# Nanobody substitutions against the thioesterase YigI

The target was the bacterial medium/long-chain acyl-CoA thioesterase YigI: MQLELTQERLDFLEKDFRRGFIEFCGFEVLKAGKGIFASTLKIGDNHKTQDNFIHAGVIATMSDHTAGYAAYTLVPDRKRILSIEFKINFLKPAYGHALRCSSEIISQGKQIIVAQSTVFDIRDTHEKMVSRSTITLMVIDAAKLETKN

The starting nanobody, numbered sequentially along its chain, was: QVQLVESGGGLVQAGGSLTLSCVASGRTFGILVMGWFRQAPGKEREFVAAINWLIDSTNYADSVKGRFTISRDDAKNTVYLQMNSLKPEETAVYYCAAVRGVFLSEPPEGYDYWGQGTQVTVSS

Predicted starting complex, target first:
């Protein structure tokens, strides 16, 4: 059964995206819709390696988190999405002013969702793809993971 | 579901200055590019200035370079247009525009959200 994605659900997911570690890193929502999610990051010194490239961990975190929220658009609020595994290919060095990630759902099963994330390095007037990843996600009931008050 | 509200328009003498404001509200995430357009009676809507605060870039129409400055206040979700040395031919309705995206656009088709406009009248 496929649930309709409401405006209220979208508003929640957009706020929920930016909490904790993700907010600390500075990731922001660019776009959200059914089976899609996109994010941005303005690059500061804290995102860079000693060689002034954007750290691979930043790109990996962005890829994984954005994919998870693409999956959240396809499930009701009683469900949680957990990453099982992902593979990321770092295609080109990133050193631009910002990053953009686009994530989309490739396949949705009852318990397993597969997503793709693509990250772009943002320069002045153009962007360059710097990574591509495939993320395997598991759907589980929130009650199995949360501690009750 | 983005609302843009302009303010700061009015009557000013030629050579004078005016500051326009545009406040964005509602579902404003991902609104990284905002701009100003203007439309004089009987003319097409024309680009004035735009700002992209993801990469800290600005762009201006040639006719206003050096006289107009676009800026933003992230805390207030507000974009400003400082207009100096105003000319009578700059009399128009000024519109705020916005889009979810990471690159500036001069054509009005590149913007998804528009304000109602604010009248600027520059007298001789």
């Amino acid at each position: 059964m496929q649930l309709e994605l409401t405006q209220e659900r979208l508003d929640f997911l957009e706020k929920d995206f930016r909490r904790g570690f993700i907010e600390f890193c500075g990731f922001e929502v660019l776009k959200a819709g059914k089976g899609i999610f996109a994010s941005t990051l303005k690059i500061g010194d804290n995102h860079k390696t000693q060689d002034n490239f954007i750290h691979a961990g930043v790109i990996a975190t962005m890829s994984d988190h954005t994919a998870g929220y693409a999956a959240y658009t396809l499930v009701p609020d009683r469900k949680r999405i957990l990453s099982i595994e992902f593979k990321i290919n770092f295609l080109k060095p990133a050193y631009g002013h910002a990053l953009r990630c686009s994530s989309e759902i490739i396949s949705q099963g009852k318990q397993i969702i597969v997503a793709q994330s693509t990250v772009f390095d943002i320069r002045d007037t153009h962007e360059k793809m710097v990574s591509r990843s495939t993320i395997t996600l598991m759907v589980i009931d929130a009650a199995k993971l949360e501690t009750k008050n | 579901q983005v609302q843009l509200v302009e303010s700061g328009g009015g009557l000013v003498q030629a050579g004078g200055s005016l500051t326009l404001s545009c406040v964005a509200s509602g579902r404003t995430f991902g609104i990284l590019v905002m701009g100003w357009f203007r439309q004089a009676p009987g003319k097409e809507r024309e680009f004035v200035a735009a700002i992209n605060w993801l990469i800290d870039s600005t762009n201006y129409a040639d006719s206003v370079k050096g006289r107009f400055t676009i800026s933003r206040d992230d805390a207030k979700n507000t974009v400003y247009l400082q207009m100096n040395s105003l000319k009578p031919e700059e009399t128009a309705v000024y519109y705020c525009a916005a889009v979810r995206g990471v690159f500036l656009s001069e054509p009005p088709e590149g913007y998804d959200y528009w304000g109602q406009g604010t009248q600027v009248t520059v007298s001789s």

All structures and binding effects here were computed, not measured.

## Round 1: Phe29 to Arg, Asp56 to Glu

The binder's Phe29, in CDR1, rested against the target's Glu14, Val29 and Leu30, while Asp56, in CDR2, formed a salt bridge with target Lys42. With both substitutions, the binder was predicted to underperform the starting design, which remained the incumbent.

Glu56 kept the bridge. Arg29 paired with target Glu28 and still touched Val29, but approached the like-charged Arg18, and binder Gly30 lost its backbone hydrogen bond to Val29. Repulsion and lost aromatic packing may have outweighed the new ion pair.

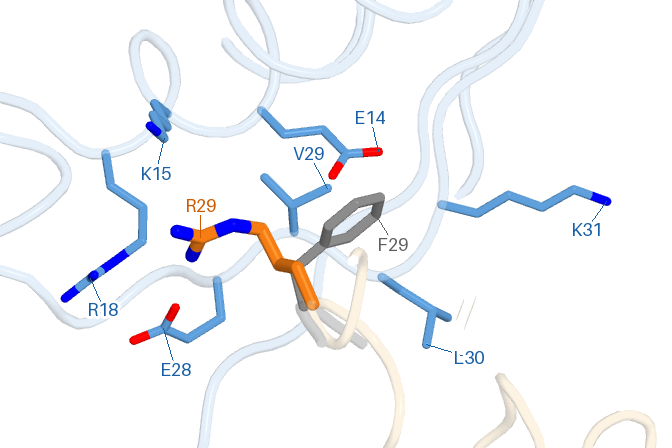
Phe29 to Arg near target Glu14, Arg18, Glu28 and Val29, with the old side chain gray, the new one orange and target residues blue. These views use one predicted model apiece and draw its polar contacts as dashes; the text counts only contacts that most of the models share.

## Round 2: Gly30 to Ala, Ile55 to Leu

Gly30 bonded to the target's Val29 backbone, and Ile55, in CDR2, touched target His97. The substitutions loosened the predicted hold relative to the incumbent.

Ala30 displaced the pattern of contacts around target Leu30: it and binder Val102 now touched that residue, while Phe29 no longer did. Leu55 moved to target Ile122. The backbone hydrogen bond vanished, perhaps because it needed glycine's flexibility.

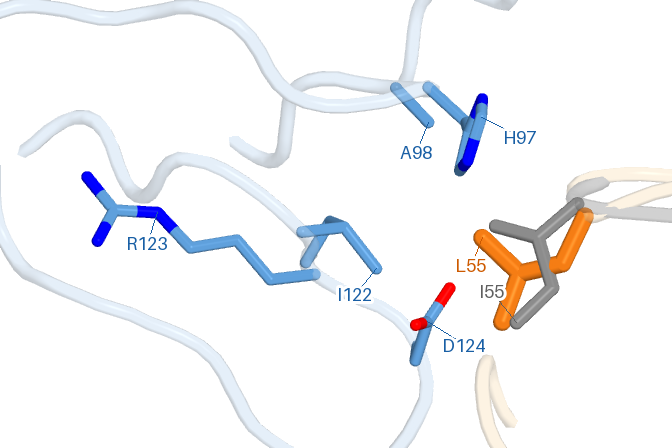
Ile55 to Leu beside target His97 and Ile122.

## Round 3: Gly30 to Ser, Ile55 to Gly, Glu109 to Ser

Gly30 and Ile55 met target Val29 and His97, whereas Glu109, in CDR3, had no stable contact. The variant was predicted to bind far less tightly than the incumbent.

No reliable pose emerged. Removing a hydrophobic side chain while restricting the backbone at position 30 plausibly disturbed two loops.

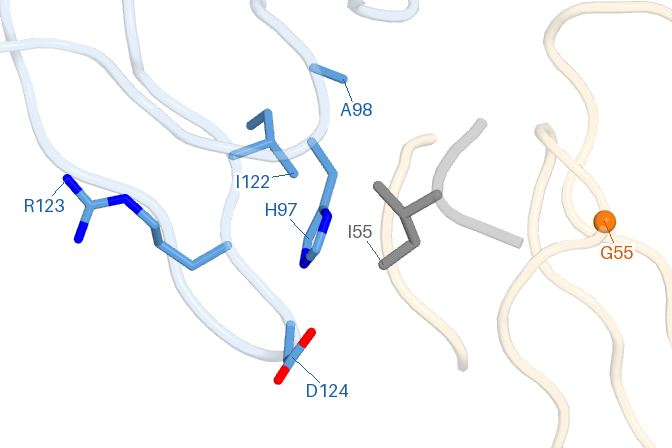
Ile55 to Gly, overlaid on the earlier pose near target His97 and Ile122.

## Round 4: Leu54 to Ile, Ile55 to Val

Leu54, in CDR2, lay against the target's Thr40, Lys42 and Ala98, with Ile55 against His97. The pair greatly destabilized the modelled complex.

The binder could not be placed confidently. Both replacements preserved hydrophobicity, so branching and reach probably mattered.

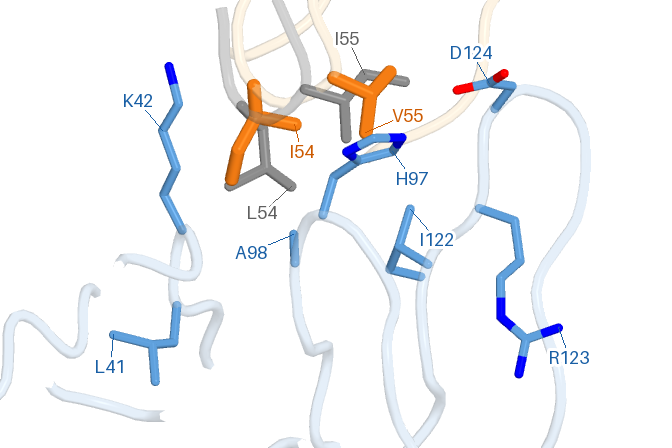
Leu54 to Ile and Ile55 to Val near target Lys42, His97 and Ala98.

## Round 5: Leu32 to Phe, Leu54 to Arg, Gly101 to Ala

Leu32, in CDR1, grazed target Leu30 and Thr40, Gly101, in CDR3, grazed Leu30, and Leu54 occupied the patch beside Lys42. With these substitutions, predicted binding fell far below the incumbent's.

The pose became uncertain. Arg54 could have repelled Lys42, although the two enlarged residues might also have crowded the interface.

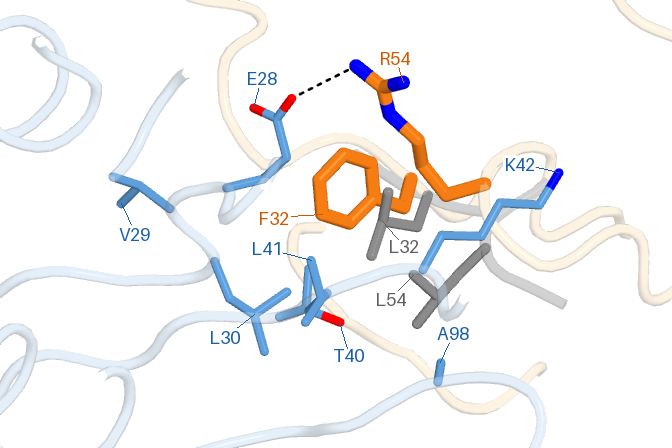
Leu54 to Arg and Leu32 to Phe near target Leu30, Thr40 and Lys42.

## Round 6: Phe29 to Asn, Phe103 to Pro

Phe29 covered target Glu14, Val29 and Leu30, while Phe103, in CDR3, contacted target Ile122, Thr125, His126 and Glu127. These substitutions left the computed hold much looser.

No dependable arrangement remained, possibly because two large nonpolar surfaces disappeared together.

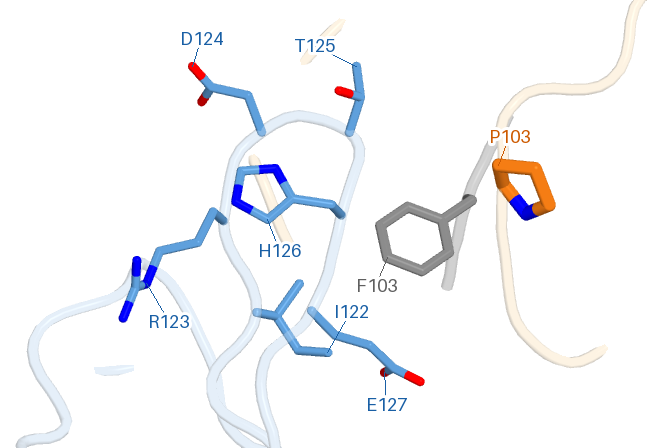
Phe103 to Pro, overlaid on the earlier pose near target Ile122 and His126.

## Round 7: Leu54 to His, Phe103 to Pro

Leu54 met the target around Thr40, and Phe103 met it around His126. The variant was expected to bind much more weakly than the incumbent.

Its placement was unresolved. Proline may have distorted CDR3, or the more polar histidine may have fitted leucine's site poorly.

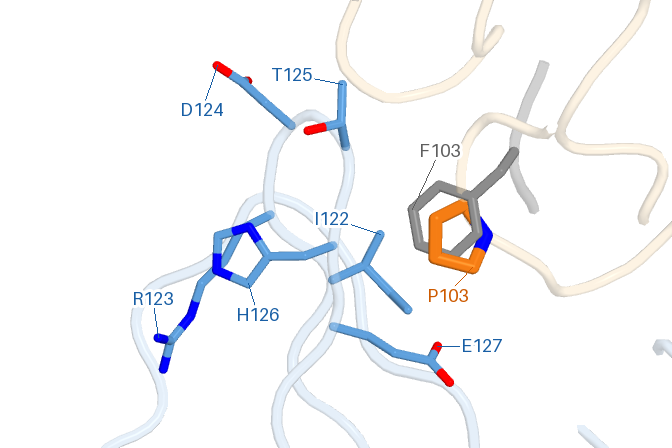
Phe103 to Pro beside target Thr125, His126 and Glu127.

## Round 8: Asp56 to Tyr

Asp56 paired with target Lys42. This substitution severely destabilized the predicted complex.

One change sufficed to lose a credible pose. Tyrosine is bulky and uncharged, and the acid was probably valuable because the binder's framework Arg72 also lay near the positive Lys42.

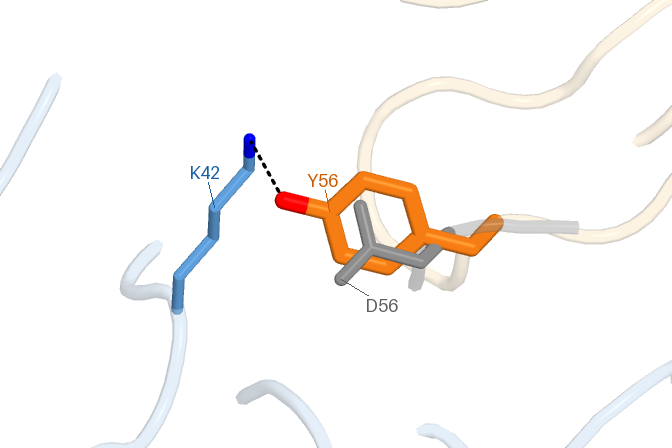
Asp56 to Tyr beside target Lys42.

## Round 9: Leu54 to Ser, Arg100 to Lys

Leu54 contacted target Thr40, Lys42 and Ala98, while the binder's Arg100, in CDR3, brushed target Leu30. So altered, the binder was predicted to fall well short of the incumbent.

No pose was trustworthy. Serine likely left leucine's space unfilled, though its effect was not isolated.

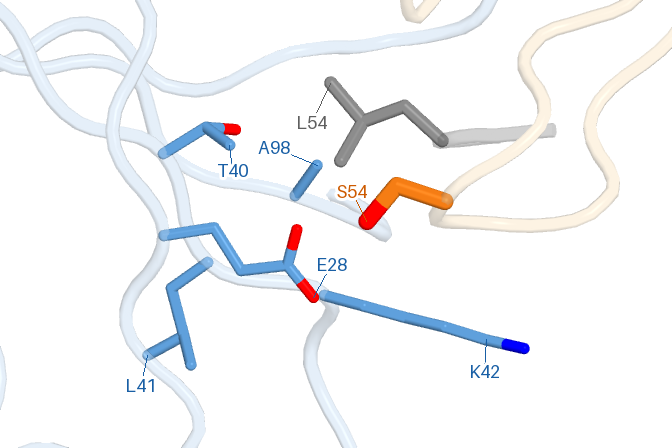
Leu54 to Ser near target Thr40, Lys42 and Ala98.

## Round 10: Phe29 to Tyr

Phe29 sat against target Glu14, Val29 and Leu30. The substitution tightened the predicted hold, and this variant became the incumbent.

Tyr29 kept all three partners. A ring with a polar tip may suit this partly acidic, partly greasy site, but no new contact explained the gain.

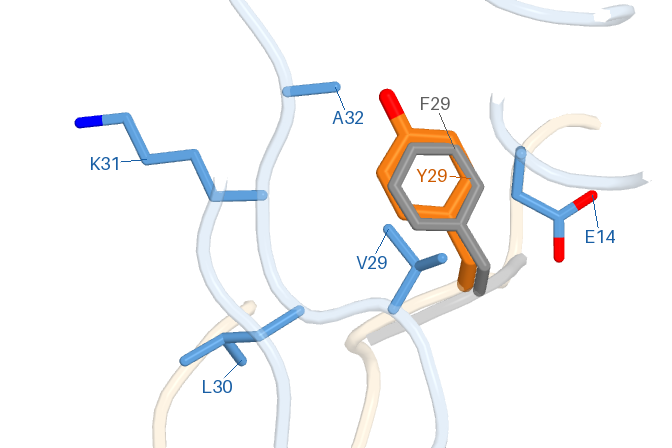
Phe29 to Tyr against target Glu14, Val29 and Leu30.

## Round 11: Arg27 to Lys, Gly30 to Ser, Arg100 to Asn

In the incumbent, CDR1's Arg27 touched target Gln7 and bridged to Asp11, Gly30 bonded to target Val29, and Arg100 skimmed target Leu30. The variant was predicted to bind less tightly and was dropped.

Lys27 bridged to target Asp11 and Glu14, and Asn100 still skimmed Leu30. However, Ser30 lacked the backbone bond and Tyr29 lost Leu30. The echo of round 2 suggested that a side chain at position 30 unsettled CDR1.

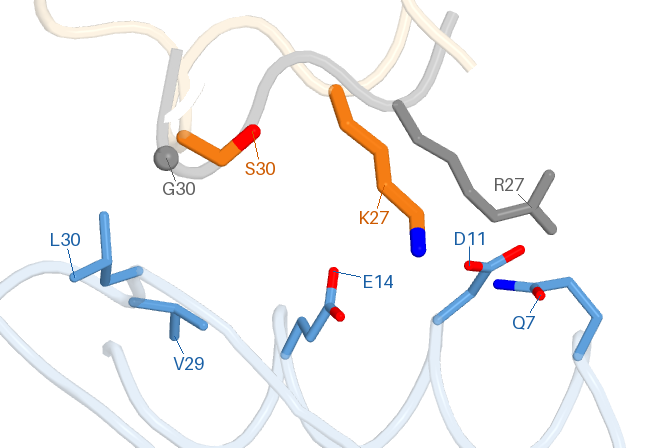
Arg27 to Lys and Gly30 to Ser near target Asp11, Glu14 and Val29.

## Round 12: Val33 to Ile, Ser57 to Thr, Phe103 to Leu

Val33 in CDR1 and Ser57 in CDR2 had no persistent target contacts, while Phe103 lay along target Ile122 and Thr125 to Glu127. Together the substitutions stabilized the modelled complex, and all were carried forward.

Ile33 and Thr57 made no steady contacts either, and Leu103 retained His126 and Glu127. Binder Arg27, Arg100 and Val102 gained packing against target Asp11, Lys31 and Ile122, respectively, while Leu54 lost Lys42. The smaller leucine may have let CDR3 settle closer, but credit belonged to the trio.

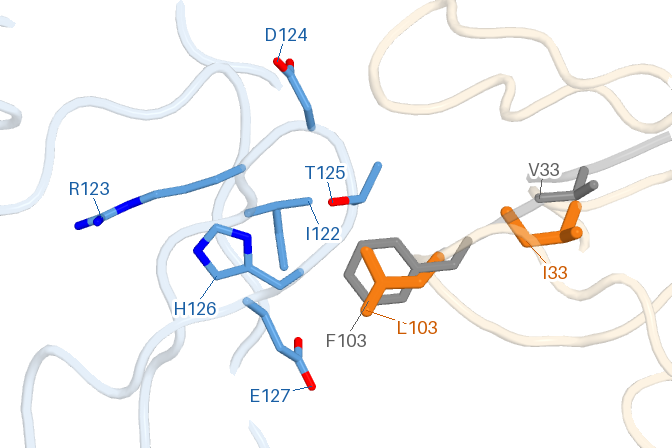
Phe103 to Leu and Val33 to Ile, with target Ile122 through Glu127.

## Round 13: Leu32 to Asn

Leu32 made only glancing contact with target Leu30 and Thr40. With Asn32, the binder roughly matched the incumbent in predicted binding, and the substitution was not kept.

Asparagine grazed the same residues, and Leu54 regained target Lys42. Position 32 apparently contributed little packing.

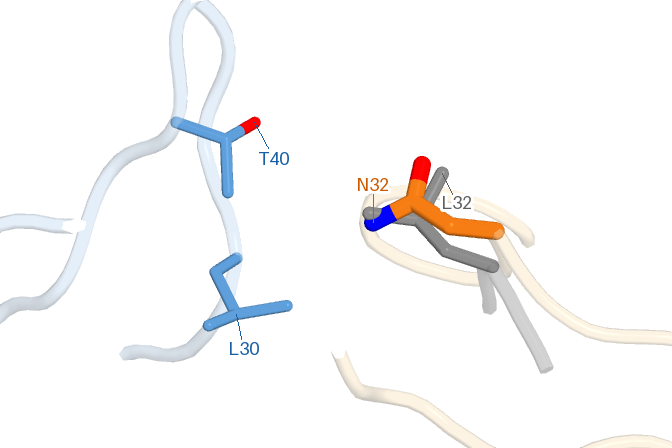
Leu32 to Asn near target Leu30 and Thr40.

## Round 14: Arg27 to Ser, Gly30 to Lys, Gly101 to Asp

Arg27 engaged target Gln7 and Asp11, Gly30 bonded to target Val29, and Gly101 lay just within reach of Leu30. The substitutions left the expected hold far weaker than the incumbent's.

The pose was indeterminate. Losing the salt bridge and replacing two glycines with charged residues could each have contributed.

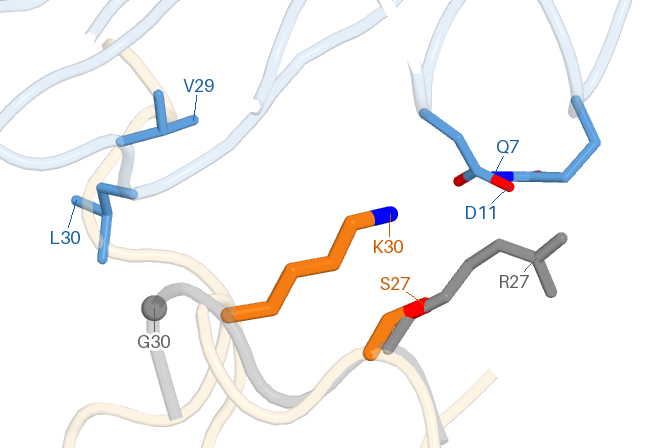
Gly30 to Lys and Arg27 to Ser, overlaid on the earlier pose near target Asp11 and Val29.

## Round 15: Tyr29 to Phe, Gly30 to Glu, Arg100 to Tyr

Tyr29 and Gly30 met the target around Val29, while Arg100 rested on target Leu30 and Lys31. The variant was predicted to bind far less tightly than the incumbent.

No convincing pose was found. Phe29 had supported one earlier, so suspicion fell mainly on the other two substitutions.

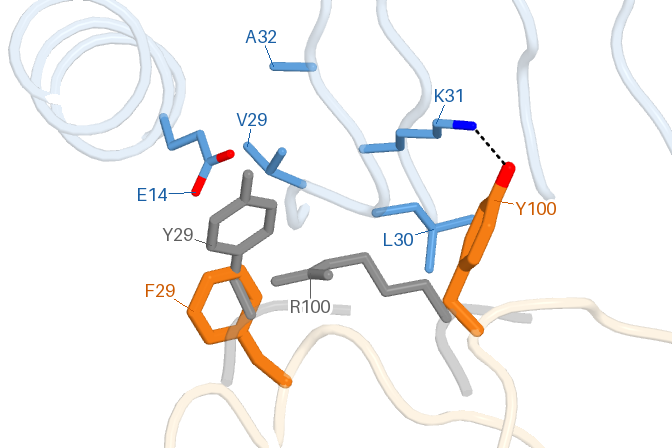
Tyr29 to Phe and Arg100 to Tyr near target Glu14, Leu30 and Lys31.

## Round 16: Trp53 to Lys, Leu104 to Ile

Trp53, in CDR2, had a backbone hydrogen bond with target Lys42, while Leu104, in CDR3, had no lasting contact. The pair stabilized the predicted complex relative to the incumbent, and both were kept.

Neither new residue touched the target consistently, so the contacts did not explain the improvement.

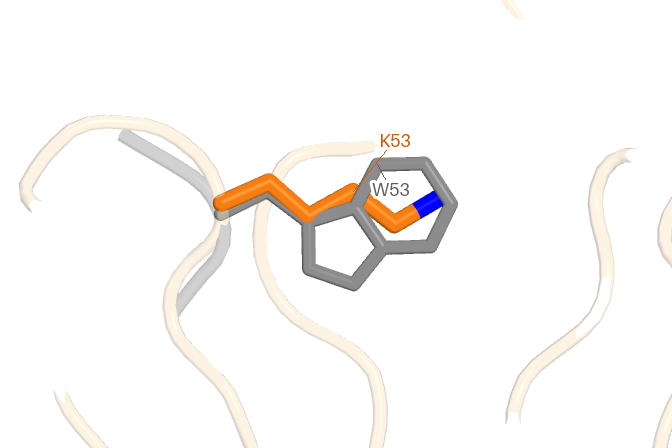
Trp53 to Lys, with no target residue close enough to draw.

## The final design

The best design carried Tyr29, Ile33, Lys53, Thr57, Leu103 and Ile104. It had a confidently modelled interface and was predicted to bind far better than the start.

Its sequence was: QVQLVESGGGLVQAGGSLTLSCVASGRTYGILIMGWFRQAPGKEREFVAAINKLIDTTNYADSVKGRFTISRDDAKNTVYLQMNSLKPEETAVYYCAAVRGVLISEPPEGYDYWGQGTQVTVSS

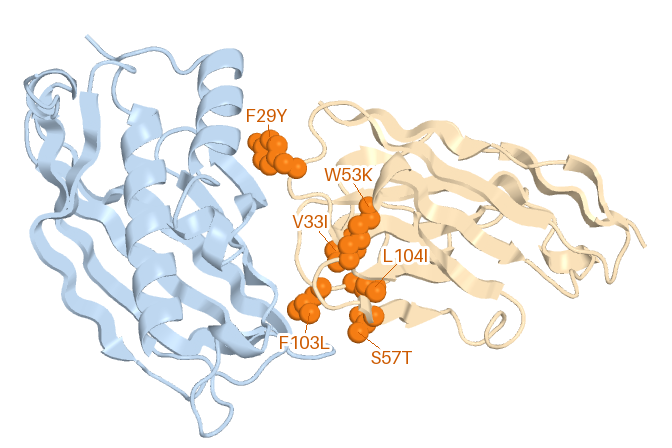
The final complex, with the target pale blue, the binder pale orange and substituted side chains as orange spheres.

## What this target wants

In CDR1, the predictions favored a positive residue at 27 facing target Asp11, an aromatic at 29, preferably tyrosine, against Glu14, Val29 and Leu30, and glycine at 30. In CDR2, they favored Leu54 against target Thr40 and Ala98, Ile55 against His97, Ile122 and Asp124, and an acid at 56 for Lys42. In CDR3, the preferred design placed Arg100 on target Leu30 and Lys31, Val102 on target Arg100 and Ile122, and a hydrophobic leucine at 103 along Thr125 to Glu127.

The predictions disfavored tyrosine at 56. They also argued against replacing Gly30, Leu54 or Ile55, or introducing Arg29, Asn29 or Pro103, although those substitutions were only ever tested alongside others.